The target, the gammaproteobacterial inner membrane protein YjjP: MMMEQAYQRGVTRACVQTALLLLQHGAESTVVVQMAQRLGIALGVESVECALTANAVVITTLSNQHCITTVRKIPIKASICKW

The starting antibody Fv: VH: EVQLVQSGAEVKKPGASVKVSCKASGYTFTLYWMYWVRQAPGQGLEWIGEINPQYGNGNFNEKFKSRATLTVDTSTSTAYLELSSLRSEDTAVYYCARMHRYSYWGQGTLVTVSS VL: DIQMTQSPSSLSASVGDRVTITCKASQNILGALAWFQQKPGKAPKGLIYSASRLASGVPSRFSGSGSGTDFTLTISSLQPEDFATYYCQQSLGLPITFGQGTKVEIK

The site combined a helical face of the target, including Gln37, Arg38, Ile41 and Ala42, with the loop at Gly44 and Val45, strand residues around Glu46, and Glu4 on another helix. Target Arg38 paired with heavy-chain Glu50, hydrogen-bonded to the backbone of light-chain Ser91 and Leu92, and lay against light-chain Leu94. Numbering is sequential along each chain. All structures and binding effects described here were computed, not observed.

Light-chain Ser91Leu + Leu92Asp was predicted to be detrimental relative to the starting design. Both original residues had bound target Arg38 through their backbone, and the mutant could not be placed reliably on the target. The new side chains may have disturbed the loop that presented those bonds.

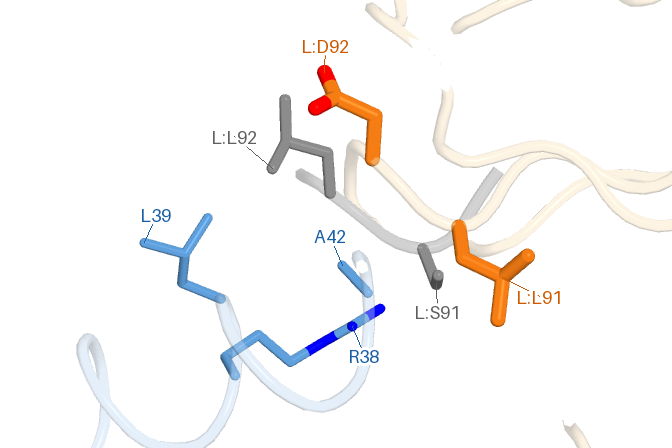
Light-chain Ser91Leu + Leu92Asp near target Arg38, Leu39 and Ala42, with old side chains gray, new ones orange and target residues blue. Dashes in these pictures mark polar contacts in a single prediction; some don't hold up in repeat predictions, and the text doesn't count them.

With heavy-chain Arg101Ala + light-chain Leu92Thr, the antibody was expected to associate less readily. Alanine could not reproduce the arginine's salt bridge to target Glu4, and the loop holding target Arg38 was altered again. No dependable binding geometry emerged, and either replacement could have been responsible.

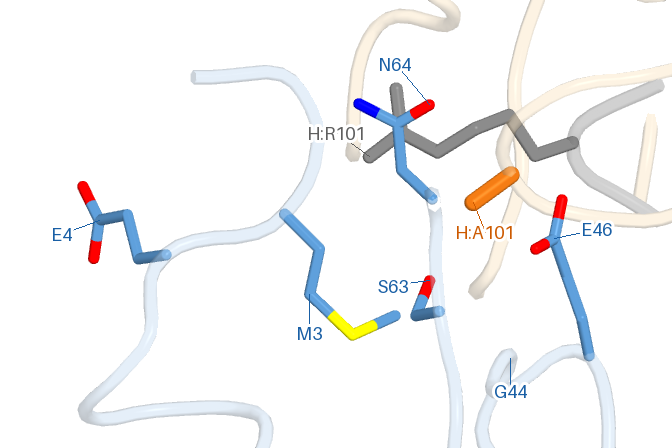
Heavy-chain Arg101Ala with target Glu4, Gly44, Glu46 and Asn64.

Predicted binding under heavy-chain Leu31Ser was preserved. Leucine had only grazed target Ser47, and serine grazed Glu46 instead, as befitted a peripheral position. Heavy-chain Arg101 gained a hydrogen bond to the backbone of target Gly44, without evident benefit.

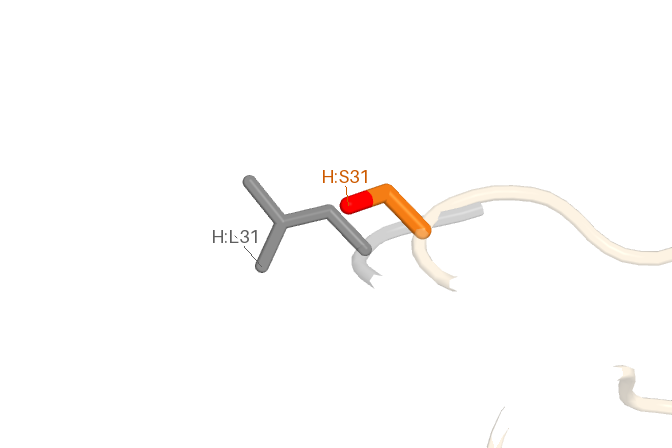
Heavy-chain Leu31Ser, with no target residue close enough to be drawn.

For heavy-chain Leu31Thr + light-chain Gly31Thr, computed affinity was higher, and this mutant became the current lead. The heavy-chain threonine brushed target Glu46 and Ser47, while the light-chain threonine brushed Tyr7 and Leu43, where glycine had skimmed Ala42 and Leu43. Such faint contacts neither explained the gain nor showed which replacement supplied it.

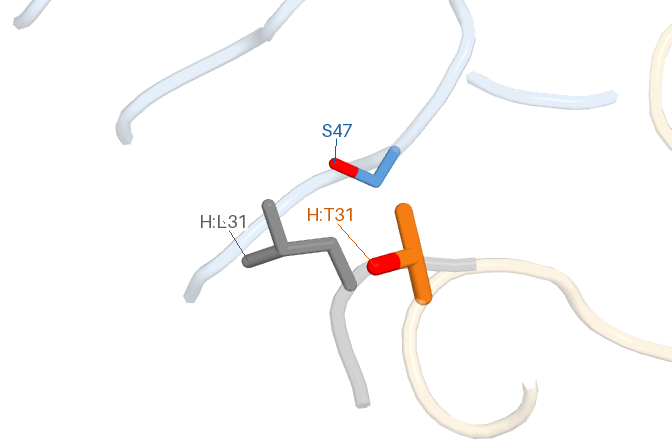
Heavy-chain Leu31Thr beside target Ser47.

In the heavy-chain Arg101Lys mutant, the modelled interaction was maintained, and the current lead was kept. In that lead the arginine only skirted target Gly44, Ser63 and Asn64, and lysine skirted Asn64 alone. Exchanging one long cation for another apparently cost little.

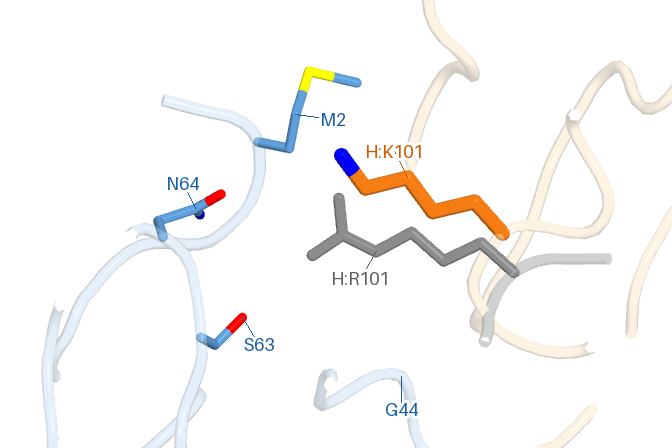
Heavy-chain Arg101Lys with target Gly44, Ser63 and Asn64.

With heavy-chain Thr31Ile, predicted binding was unaffected, so threonine stayed. Marginal contact shifted from target Glu46 and Ser47 to Ser47 and Leu62, and light-chain Ser50 gained a hydrogen bond to the backbone of target Gly44. Heavy-chain position 31 seemed indifferent to polarity.

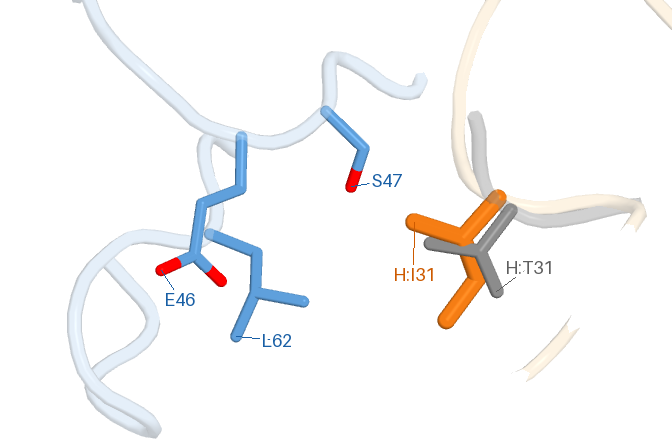
Heavy-chain Thr31Ile with target Glu46, Ser47 and Leu62.

Light-chain Leu94Phe was predicted to be unfavorable relative to the current lead. Both side chains rested against target Arg38, so the contacts gave no clear reason. A rigid ring may have fitted beside the arginine less well than an aliphatic chain.

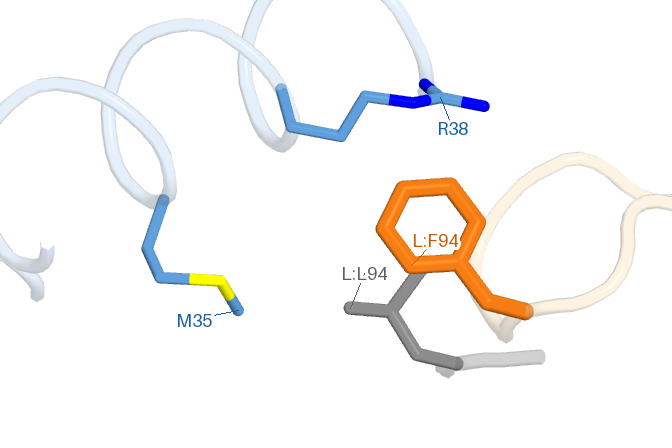
Light-chain Leu94Phe with target Met35 and Arg38.

The heavy-chain Asn52Arg mutant was expected to bind less readily. Asparagine had scarcely reached target Gln37, whereas arginine formed a salt bridge with Glu49. Heavy-chain Tyr55 lost its hydrogen bond to that glutamate, and light-chain Ser50 gained one to target Tyr7. The new ion pair may not have repaid the cost of desolvating and immobilizing a long side chain.

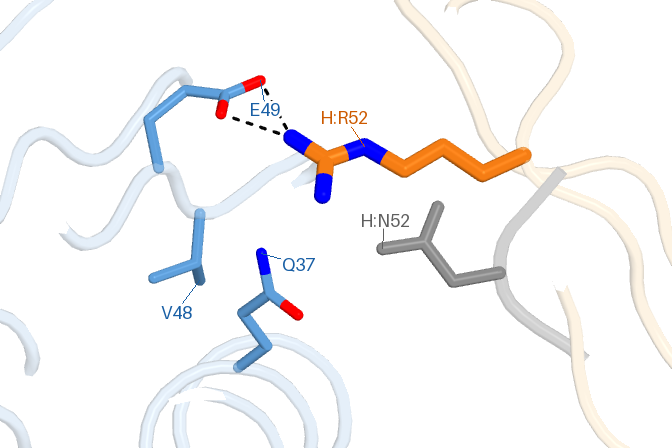
Heavy-chain Asn52Arg with target Gln37, Val48 and Glu49.

Modelled binding under heavy-chain Tyr55Asp was improved, and the replacement joined the current lead. Tyrosine had hydrogen-bonded to target Glu49, while aspartate made no persistent contact. The contacts did not account for the gain, but the bond to Glu49 was evidently dispensable.

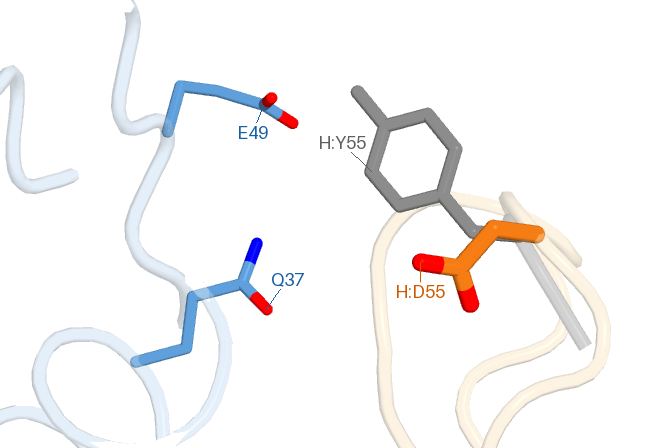
Heavy-chain Tyr55Asp with target Gln37 and Glu49.

For light-chain Arg53Thr + Leu92Glu, computed affinity was far lower. The arginine had paired with target Glu4 and lain against Tyr7, roles for which threonine lacked the charge and reach. Glutamate meanwhile put a charge on the loop that bound target Arg38. The complex had no reliable arrangement, and the two effects could not be separated.

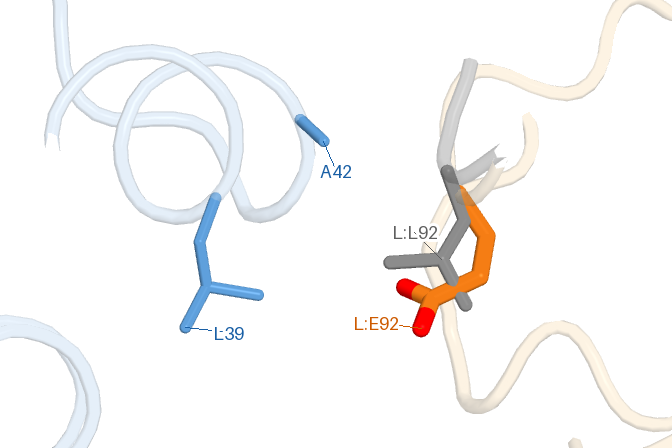
Light-chain Leu92Glu, laid onto the earlier design's pose, with target Leu39 and Ala42.

In the heavy-chain His100Asn mutant, the predicted interaction was strengthened, making it the current lead. Histidine had made only glancing contact with target Ile41 and Val45. Asparagine hydrogen-bonded to the backbone of both and nestled against Gly44, suggesting that a compact amide suited the exposed main chain at the helix end. Heavy-chain Tyr32 exchanged a hydrogen bond to target Glu46 for packing against Leu62, and heavy-chain Arg101 and Tyr102 engaged target Asn64.

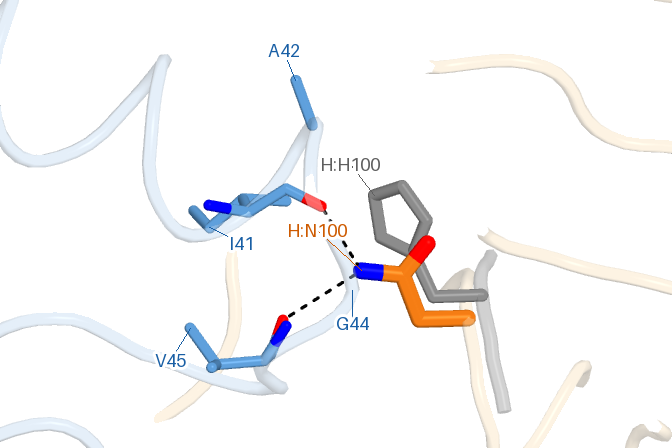
Heavy-chain His100Asn with target Ile41, Ala42, Gly44 and Val45.

With heavy-chain Tyr102Gly + light-chain Leu94Met, predicted binding suffered greatly. Methionine still lay against target Arg38, but glycine lost the tyrosine's packing on target Glu46 and its hydrogen bond to Asn64. Heavy-chain Arg101 found new polar partners, while heavy-chain Asn100 no longer packed against target Gly44. Glycine may have loosened the loop, although it was not tested alone.

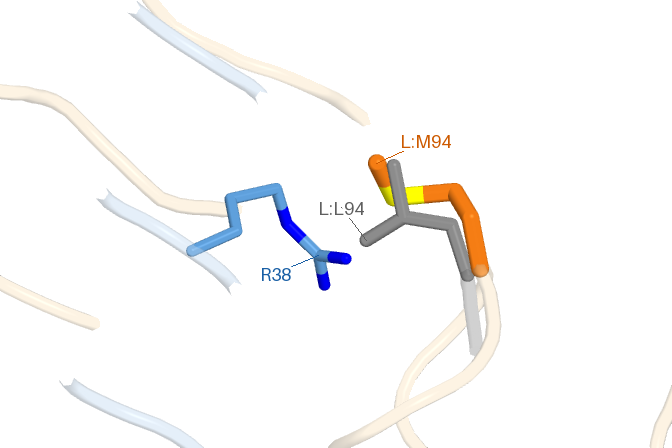
Light-chain Leu94Met beside target Arg38.

Light-chain Tyr49Leu was predicted to be strongly detrimental. This framework tyrosine had covered target Gly44, with which leucine kept no steady contact. Heavy-chain Asn100 also lost its packing on Gly44 and its bond to target Ile41. Glycine leaves the backbone open to a flat ring, which a shorter, branched side chain probably could not imitate.

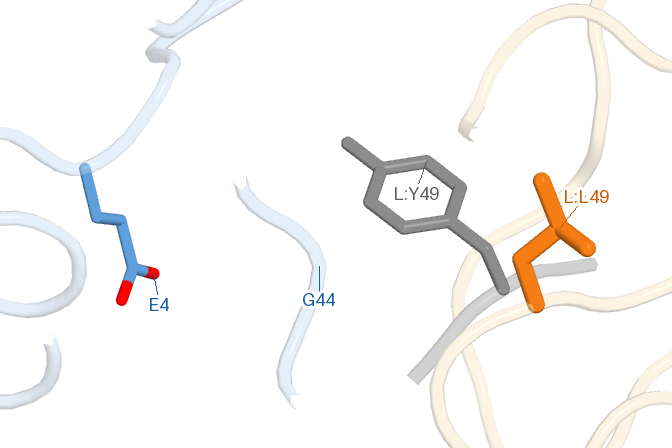
Light-chain Tyr49Leu with target Glu4 and Gly44.

With heavy-chain Tyr35Met + Asn52Ser, the antibody was expected to associate less readily. Slight contacts with target Ile41 and Gln37, respectively, disappeared. Heavy-chain Asn100 again lost its hold on target Ile41 and Gly44, and new bonds elsewhere did not compensate. One or both original residues may have supported the interface indirectly.

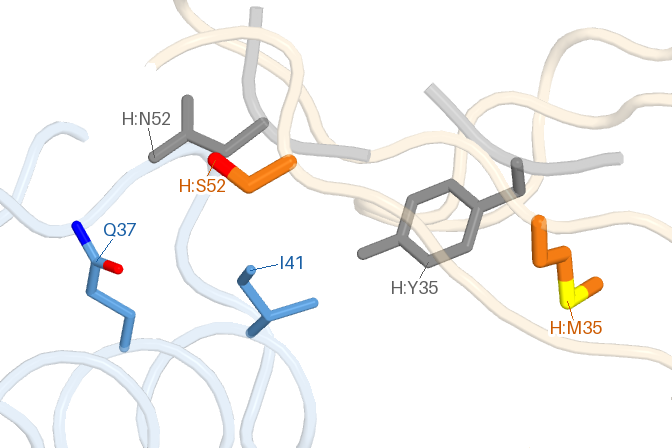
Heavy-chain Tyr35Met + Asn52Ser with target Gln37 and Ile41.

Computed binding under light-chain Ser50Thr + Leu94Met was essentially unchanged, and the pair was not adopted. Threonine packed against target Leu43 in place of serine's hydrogen bonds to the Leu43 and Gly44 backbone, while methionine kept contact with Arg38. Heavy-chain Arg101 lost a salt bridge to target Glu4, and heavy-chain Tyr102 lost its contacts. This tolerance pointed to the glycine as the likelier liability in the earlier methionine mutant, perhaps through loop shape more than lost contacts.

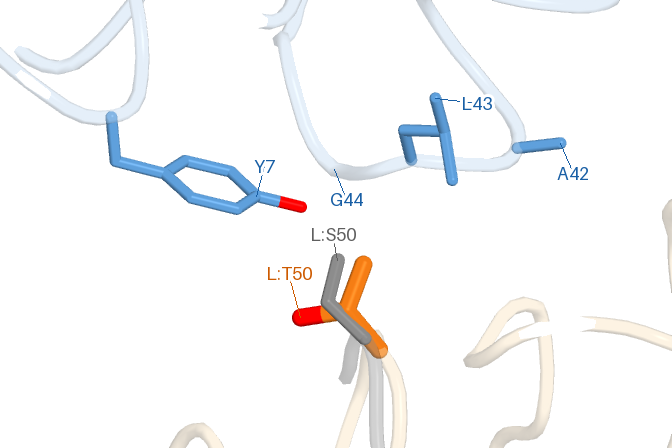
Light-chain Ser50Thr with target Tyr7, Ala42, Leu43 and Gly44.

For heavy-chain Gly58Asp + light-chain Leu92Lys, predicted affinity was much lower. The glycine had lain just within reach of target Gln34, and the leucine's backbone had bound target Arg38. As with every mutant at light-chain position 92, no trustworthy complex was obtained, though each had carried a second replacement.

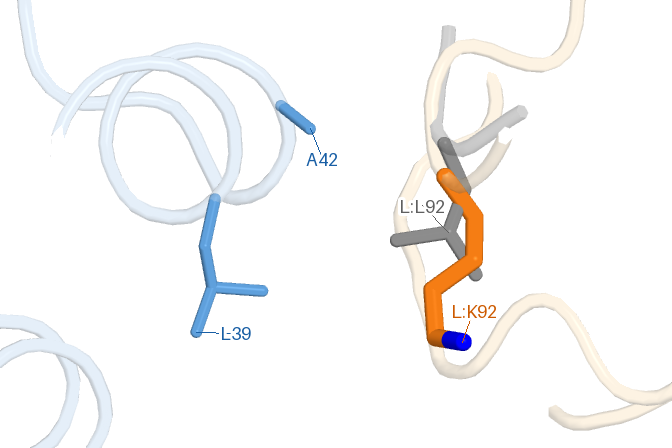
Light-chain Leu92Lys with target Leu39 and Ala42.

In the light-chain Ala32Pro mutant, the modelled interaction was greatly weakened. Proline kept alanine's contact with target Ala42 and added Leu43, but heavy-chain Asn100 lost its hydrogen bonds to the backbone of target Ile41 and Val45. The bulkier, more rigid residue may have shifted the antibody against the helix.

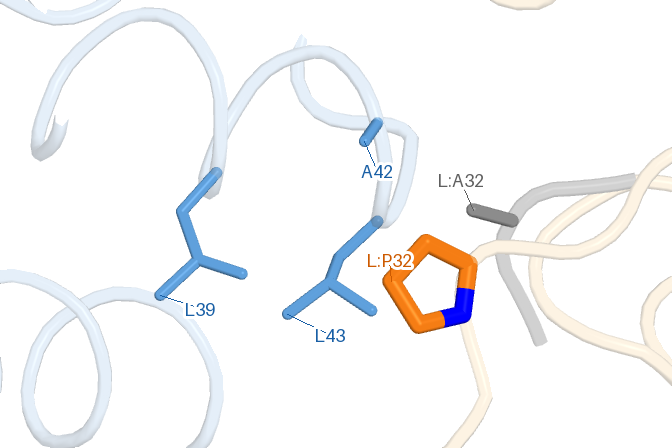
Light-chain Ala32Pro with target Leu39, Ala42 and Leu43.

The best design overall carried heavy-chain Leu31Thr + Tyr55Asp + His100Asn and light-chain Gly31Thr. It was predicted to bind far better than the starting antibody, through a confidently modelled interface.

Its sequence: VH: EVQLVQSGAEVKKPGASVKVSCKASGYTFTTYWMYWVRQAPGQGLEWIGEINPQDGNGNFNEKFKSRATLTVDTSTSTAYLELSSLRSEDTAVYYCARMNRYSYWGQGTLVTVSS VL: DIQMTQSPSSLSASVGDRVTITCKASQNILTALAWFQQKPGKAPKGLIYSASRLASGVPSRFSGSGSGTDFTLTISSLQPEDFATYYCQQSLGLPITFGQGTKVEIK

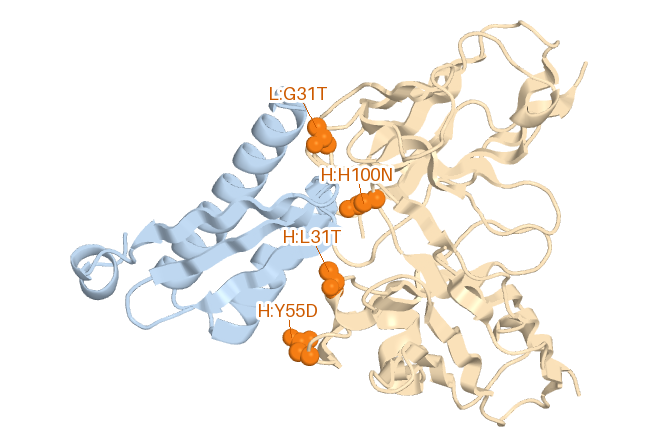
The final complex, with the target pale blue, the antibody pale orange and side chains differing from the start as orange spheres.

The predictions favored a close fit to the target's helix end and the loop after it: a small amide at heavy-chain 100 for the backbone of Ile41 and Val45, an aromatic ring at light-chain 49 over Gly44, and alanine at light-chain 32 against Ala42. Target Arg38 was held by heavy-chain Glu50 and Trp33, the backbone of light-chain 91 and 92, and an aliphatic side chain at light-chain 94. Light-chain Arg53 served target Glu4 and Tyr7, while heavy-chain Tyr32, Arg101 and Tyr102 covered the region of target Glu46, Leu62 and Asn64. Heavy-chain 31 was permissive, and aspartate was preferred to tyrosine at heavy-chain 55.

The predictions disfavored proline at light-chain 32, leucine at light-chain 49, phenylalanine at light-chain 94, and reaching for target Glu49 with arginine at heavy-chain 52. On the weaker evidence of paired replacements, they also argued against polar or charged residues at light-chain 92 and glycine at heavy-chain 102.